The target was a FixG C-terminal immunoglobulin-like domain-containing protein from unclassified Candidatus Micrarchaeota, possibly a single domain of it: MKIKYSHFPLSLRAFTRSELELTIEVENDDGQAYWIEADITLQNGLSLVPDSSLQKGRTRLGIVKEGEIKSKKLKIFSKTDPGEYKITLAVYAFDRDAVIANRQDKEITLRSERL

The starting binder was a 126-residue nanobody: EVQLQASGGGLVQAGGSLRLSCAASGRTSSIYLMAWFRQAPGKEREFVTAIYLDDGDASYTDSVKGRFTISRDNAKNTVYLEMNSLKPEDTAVYYCATDDSDSFFALVQREEKIYWGQGTQVTVSS

The site comprised target strand residues Ile40, Lys56 to Arg60, Lys72, Leu74, Lys75 and Phe77, with loop residues Leu48, Val49 and Ser52 to Gln55. It thus mixed hydrophobic side chains with positive charges. Residues were numbered sequentially along each chain, not by an antibody scheme. All structures were modeled, and every verdict on binding was a prediction from a computed interface score rather than a measurement.

The starting nanobody was the first working design, and each variant was built on and compared with the working design of the time.

Ser59Tyr + Val108Tyr + Gln109Val was computed to be strongly unfavorable. In CDR2, Ser59 had hydrogen-bonded to the backbone of target Ser53. In CDR3, Val108 had rested on target Val49, and Gln109 had bonded to the backbone of target Lys75. The variant could not be placed reliably, perhaps because it gave up these hydrogen bonds while adding two bulky rings.

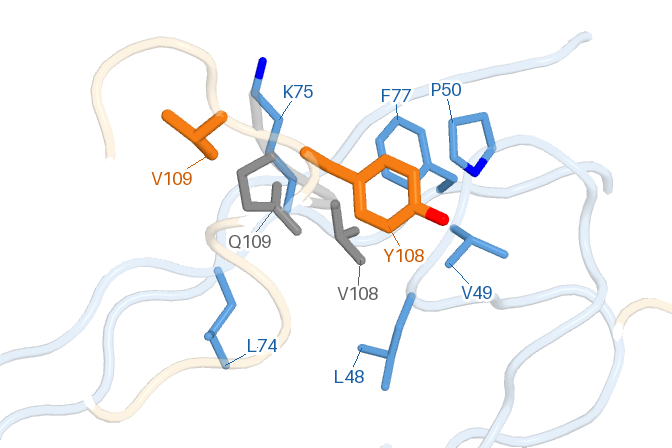
Val108Tyr and Gln109Val near target Val49, Leu74 and Lys75, with old side chains in gray, new ones in orange and target residues in blue. These views use one predicted model apiece and draw its polar contacts as dashes; some don't hold up in repeat predictions, and the text doesn't count them.

Asp99Gln + Gln109Arg was far less likely to bind, by the model. Asp99, in CDR3, had formed a salt bridge with target Arg60, which neutral glutamine could not reproduce, and arginine added positive charge where Gln109 had met target Lys75. No dependable pose emerged.

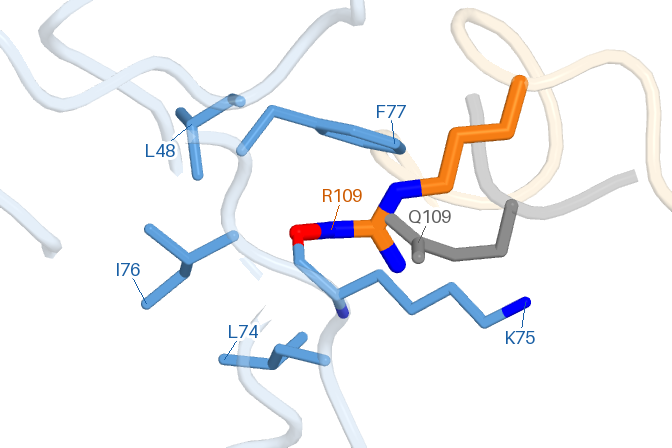
Gln109Arg near target Leu48, Lys75 and Phe77.

Asp99Thr + Gln109Arg was markedly inferior by the score. A smaller neutral residue at position 99 also left the pose uncertain. Both variants removed an acid and added a base against a positive surface, suggesting an electrostatic cost that could not be assigned to either position alone.

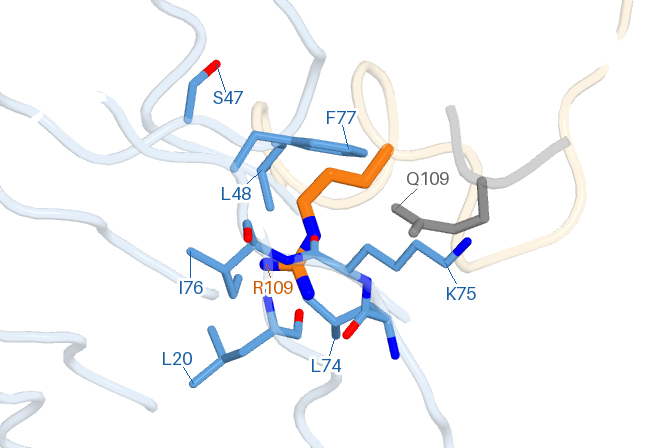
Gln109Arg near target Leu74, Lys75 and Phe77, overlaid on the earlier design's pose.

Asp102Lys + Ser103Asp, in CDR3, was computed to be strongly favorable and became the working design. Asp102 had only grazed target Arg60 and Lys72, and Ser103 had lacked a steady partner. Lys102 made no lasting contact, but Asp103 hydrogen-bonded to target Thr59 and formed a salt bridge with target Lys72. The acid was plausibly better placed one residue along, although the mutations were not separated. In this model, the binder's Tyr52, Asp54 and Asp55, all in CDR2, engaged target Arg60.

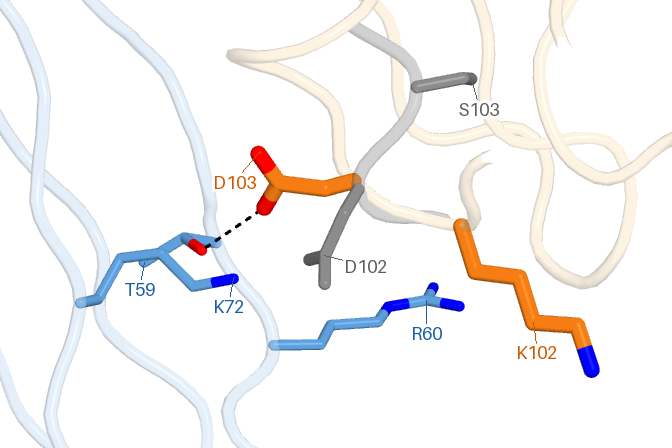
Asp102Lys and Ser103Asp beside target Thr59, Arg60 and Lys72.

Ile31Thr + Phe105Ile + Arg110Gly scored as greatly inferior. Phe105, in CDR3, had lain against target Ile40, Leu48, Gly57, Thr59 and Leu74. Isoleucine kept these contacts and added a backbone hydrogen bond with target Arg58, while the binder's Tyr52 lost its hold on target Arg58 and Arg60. Positions 31 (CDR1) and 110 (CDR3) had no steady target contact before or after. The contacts did not clearly explain so large a decline; glycine may have loosened the loop.

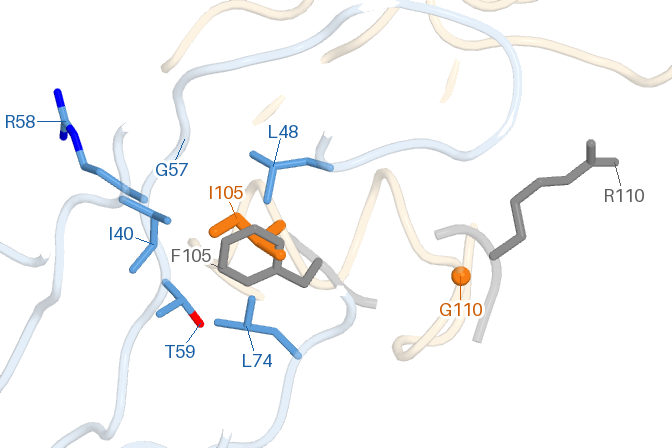
Phe105Ile and Arg110Gly, with target Ile40, Leu48, Arg58 and Leu74.

By the model, Tyr52His + Phe105Gly was much less likely to bind. Tyr52 had bonded to the backbone of target Arg58 and leaned on target Arg60. Histidine was shorter, and glycine left no side chain for the hydrophobic patch, which may explain why no reliable pose was found.

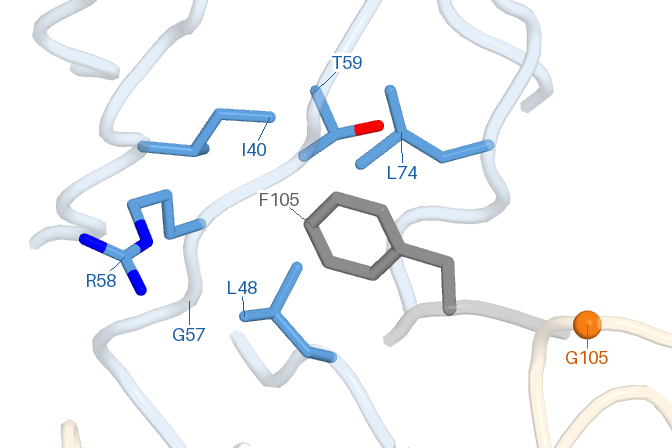
Phe105Gly near target Ile40, Leu48 and Leu74, overlaid on the earlier design's pose.

Tyr32Lys + Tyr52Arg + Phe104Trp was computed to be highly unfavorable. Tyr32, in CDR1, had no steady contact in the working design, whereas Phe104, in CDR3, covered target Leu54 and Gly57. The pose became uncertain. Repulsion between Arg52 and target Arg60, or crowding by tryptophan, could have contributed.

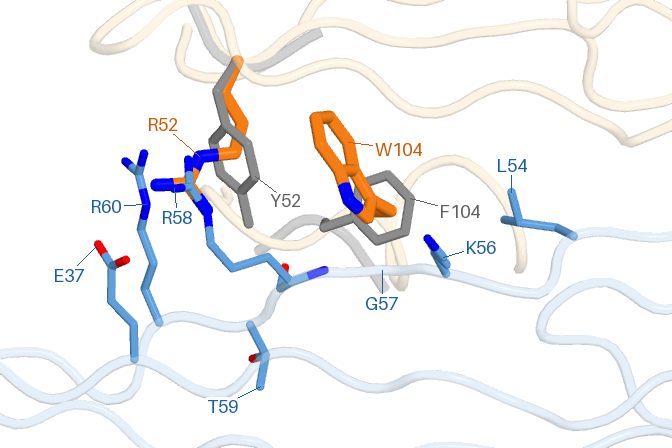
Phe104Trp and Tyr52Arg near target Leu54, Gly57 and Arg60, overlaid on the earlier design's pose.

Tyr32Gln + Phe105Val was about equal by the score and was not retained. Position 32 remained without a partner, and the small valine reached only target Thr59. The binder's Asp103 gained packing on that threonine and a hydrogen bond to the backbone of target Arg60, possibly offsetting the lost hydrophobic contact.

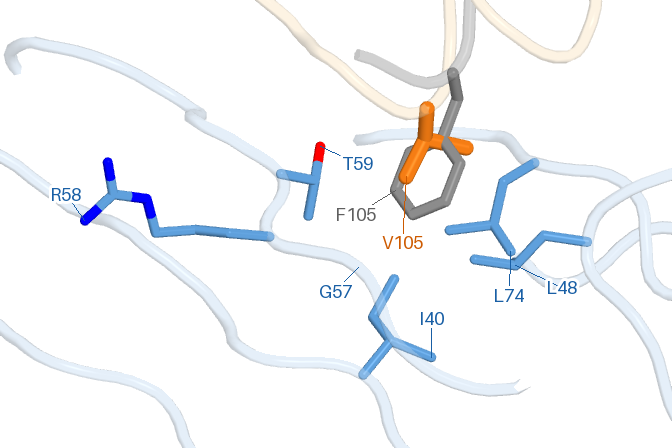
Phe105Val among target Ile40, Leu48, Thr59 and Leu74.

Asp55Phe + Phe105Ile left the computed likelihood of binding essentially unchanged and was not kept. Phe55 found no partner in place of the salt bridge to target Arg60, and the binder's Tyr52 and Asp54 also let go of that arginine. Ile105 gave up target Leu74 but made the backbone bond with target Arg58, so gains in CDR3 may have balanced losses in CDR2.

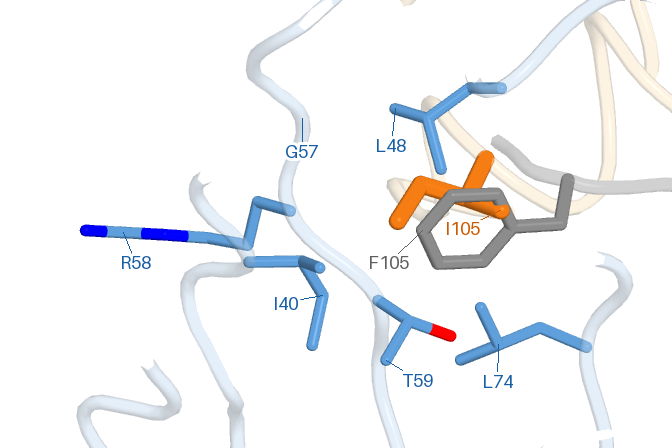
Phe105Ile among target Ile40, Leu48, Gly57 and Arg58.

For Asp54Glu + Phe105Tyr, the computed effect was strongly unfavorable. Glutamate preserved the charge that had paired with target Arg60 but lengthened its reach, and tyrosine added a hydroxyl to a ring that had sat among hydrophobic residues. The model settled on no trustworthy pose.

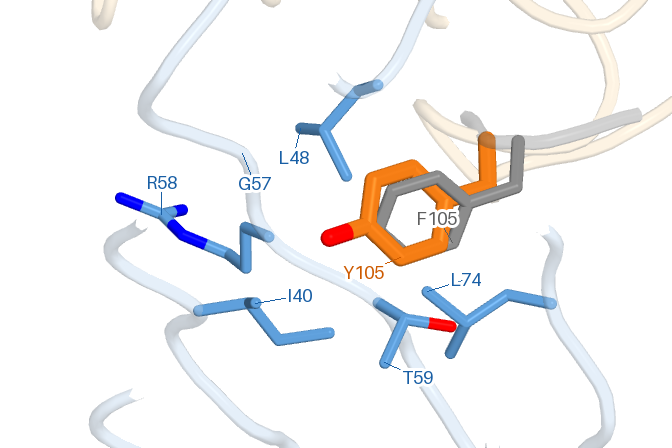
Phe105Tyr near target Ile40, Leu48 and Leu74.

Tyr52Gly + Phe104Thr + Phe105Tyr was far inferior by the score. It removed the rings that had lain on target Arg60 and Leu54 and made the ring at position 105 more polar. With several packing residues altered together, the uncertain placement could not be traced to one.

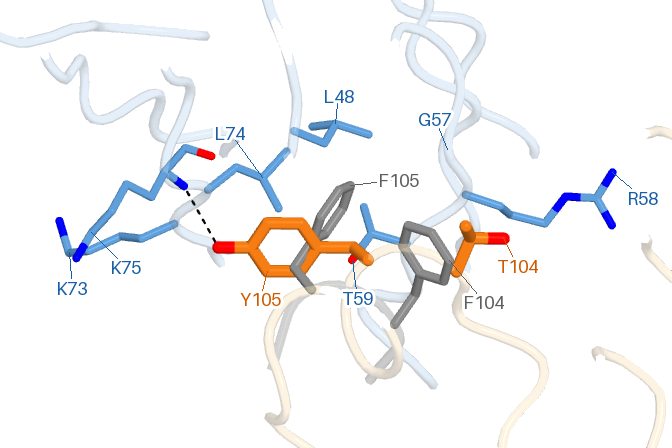
Phe105Tyr and Phe104Thr near target Leu48, Gly57 and Leu74.

Tyr52Trp + Asp103Ser + Phe105Leu made binding much less likely, by the model, and yielded no credible pose. Serine could not keep the salt bridge to target Lys72, a plausible cost, although the larger ring at 52 or leucine's different shape at 105 might also have mattered.

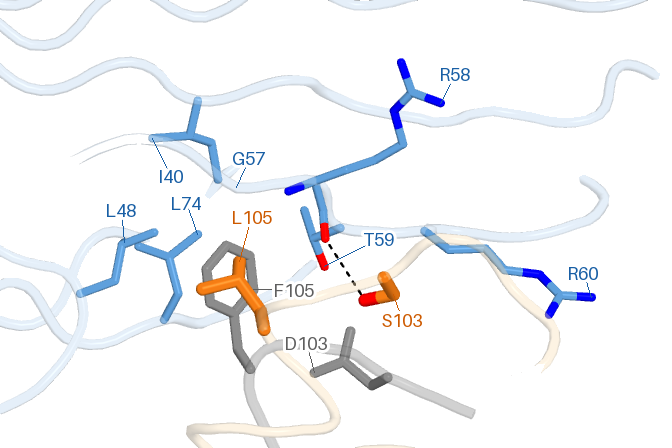
Phe105Leu and Asp103Ser near target Leu48, Thr59 and Arg60.

Asp54Asn + Phe105Tyr was computed to be very unfavorable. Asn54 lost the salt bridge to target Arg60 and merely brushed target Arg58, while Tyr105 retained only target Leu74. Every variant carrying Tyr105 had fared badly, suggesting that the patch accommodated a hydroxyl poorly, though tyrosine was never introduced alone.

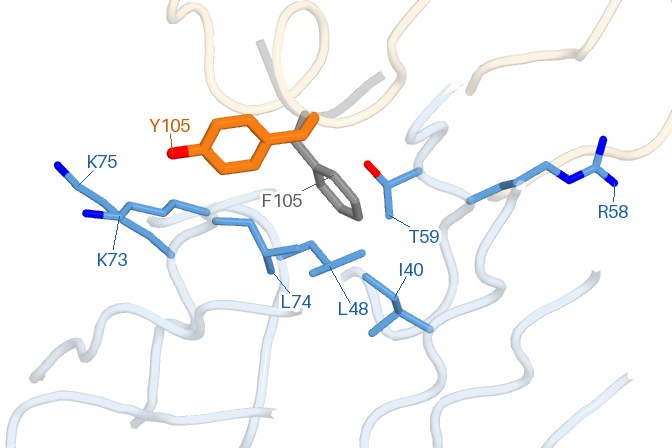
Phe105Tyr near target Ile40, Leu48 and Leu74.

Tyr52Leu + Asp54Val + Phe105Ile was plainly inferior by the score. Ile105 again bonded to the backbone of target Arg58, but neither new CDR2 residue held a contact. The binder also lost the salt bridges from Asp55 to target Arg60 and from Glu111 to target Lys75, and this loss of charge pairing probably outweighed any gain.

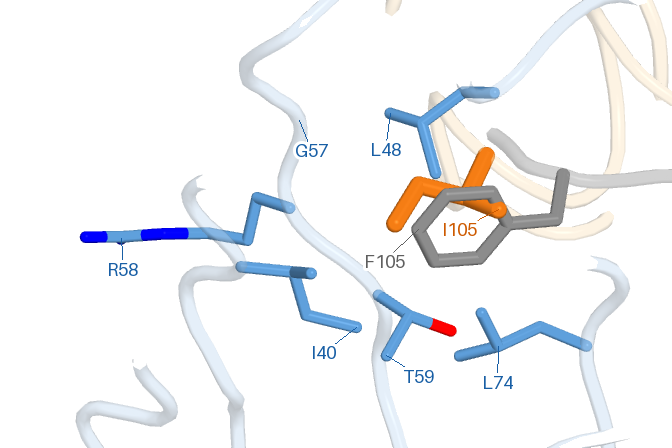
Phe105Ile with target Ile40, Leu48, Arg58 and Thr59.

Tyr52Leu + Asp55Gly was far less likely to bind, by the model. The mutations removed a ring and an acid that had both engaged target Arg60, and no reliable pose remained. With Phe105 still in place, this suggested that the working design relied on CDR2 to hold that arginine.

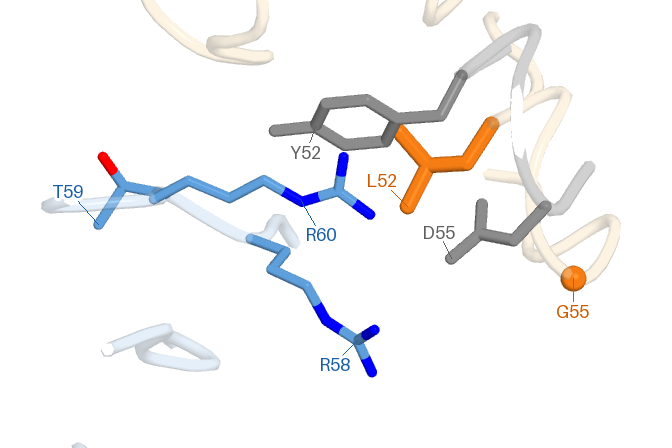
Tyr52Leu and Asp55Gly near target Arg58, Thr59 and Arg60.

Ile31Thr + Phe105Ile + Glu112Val was computed to be favorable and became the working design. Ile105 packed against target Ile40, Leu48 and Gly57 to Thr59, and bonded backbone to backbone with target Arg58. The binder's Tyr52 and Asp54 released target Arg60, while Lys102 packed against it and Asp103 bonded to its backbone. Neither Thr31 nor Val112 (CDR3) had a steady target contact. The earlier variant with Ile31Thr + Phe105Ile differed only at positions 110 and 112, so keeping Arg110, replacing Glu112, or both accounted for the contrast, perhaps through loop conformation.

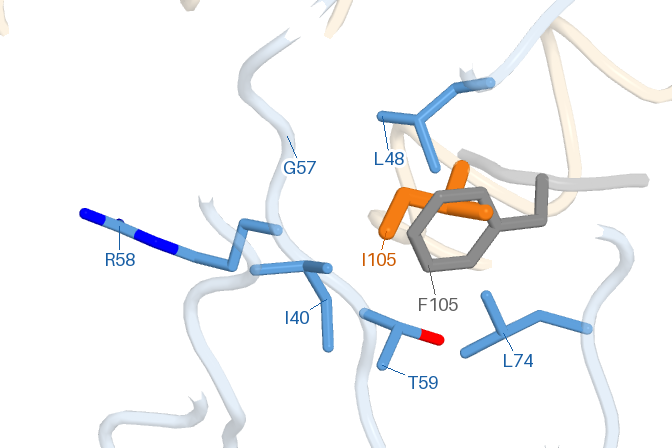
Phe105Ile against target Ile40, Leu48, Gly57, Arg58 and Thr59.

Lys102Asp + Ile105Phe + Gln109Arg was substantially inferior by the score. Asp102 still packed on target Arg60, without lysine's like charge, and Phe105 regained target Leu74 but lacked the backbone bond to target Arg58. Arg109 reached target Phe77, but traded glutamine's bonds to the backbones of target Leu48 and Lys75 for a positive charge beside that lysine. The binder's Asp103 also lost its bonds to target Thr59 and Arg60. Together, these polar losses offered a likely explanation.

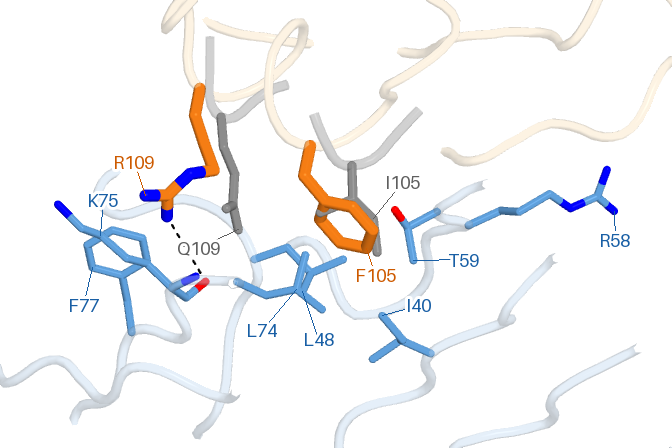
Ile105Phe and Gln109Arg near target Leu48, Arg58, Lys75 and Phe77.

The best design overall carried Ile31Thr + Asp102Lys + Ser103Asp + Phe105Ile + Glu112Val. It had a confidently modeled interface and was computed to be far superior to the start: EVQLQASGGGLVQAGGSLRLSCAASGRTSSTYLMAWFRQAPGKEREFVTAIYLDDGDASYTDSVKGRFTISRDNAKNTVYLEMNSLKPEDTAVYYCATDDSKDFIALVQREVKIYWGQGTQVTVSS

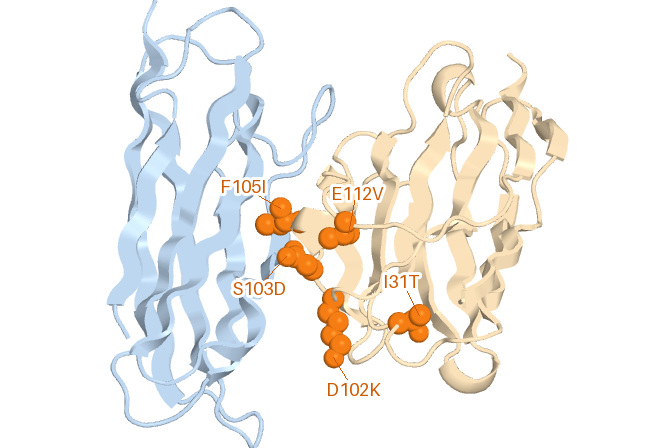
The final complex, with the target in pale blue, the binder in pale orange and side chains differing from the start as orange spheres.

The predictions favored a binder whose CDR3 paired with the target strand at Arg58 through the backbones of positions 104 and 105. They favored hydrophobic side chains on this stretch: phenylalanine at 104 over target Leu54 and Gly57, isoleucine at 105 against target Ile40 and Leu48, and valine at 108 on target Val49 and Leu54. Around these, acids at 103 and 111 met target Lys72 and Lys75, and neutral Gln109 bonded to the target backbone. The binder's framework residues Phe47, Thr61 and Asp62 covered target Ser52 to Leu54.

Although these changes were only tested in combination, the predictions argued against tyrosine or glycine at 105, arginine at 109, glycine at 110, and replacing Tyr52 or the acids at 54, 99 and 103. Overall, they favored close nonpolar packing and backbone hydrogen bonds at the center, with acids placed to meet the target's lysines at the edge.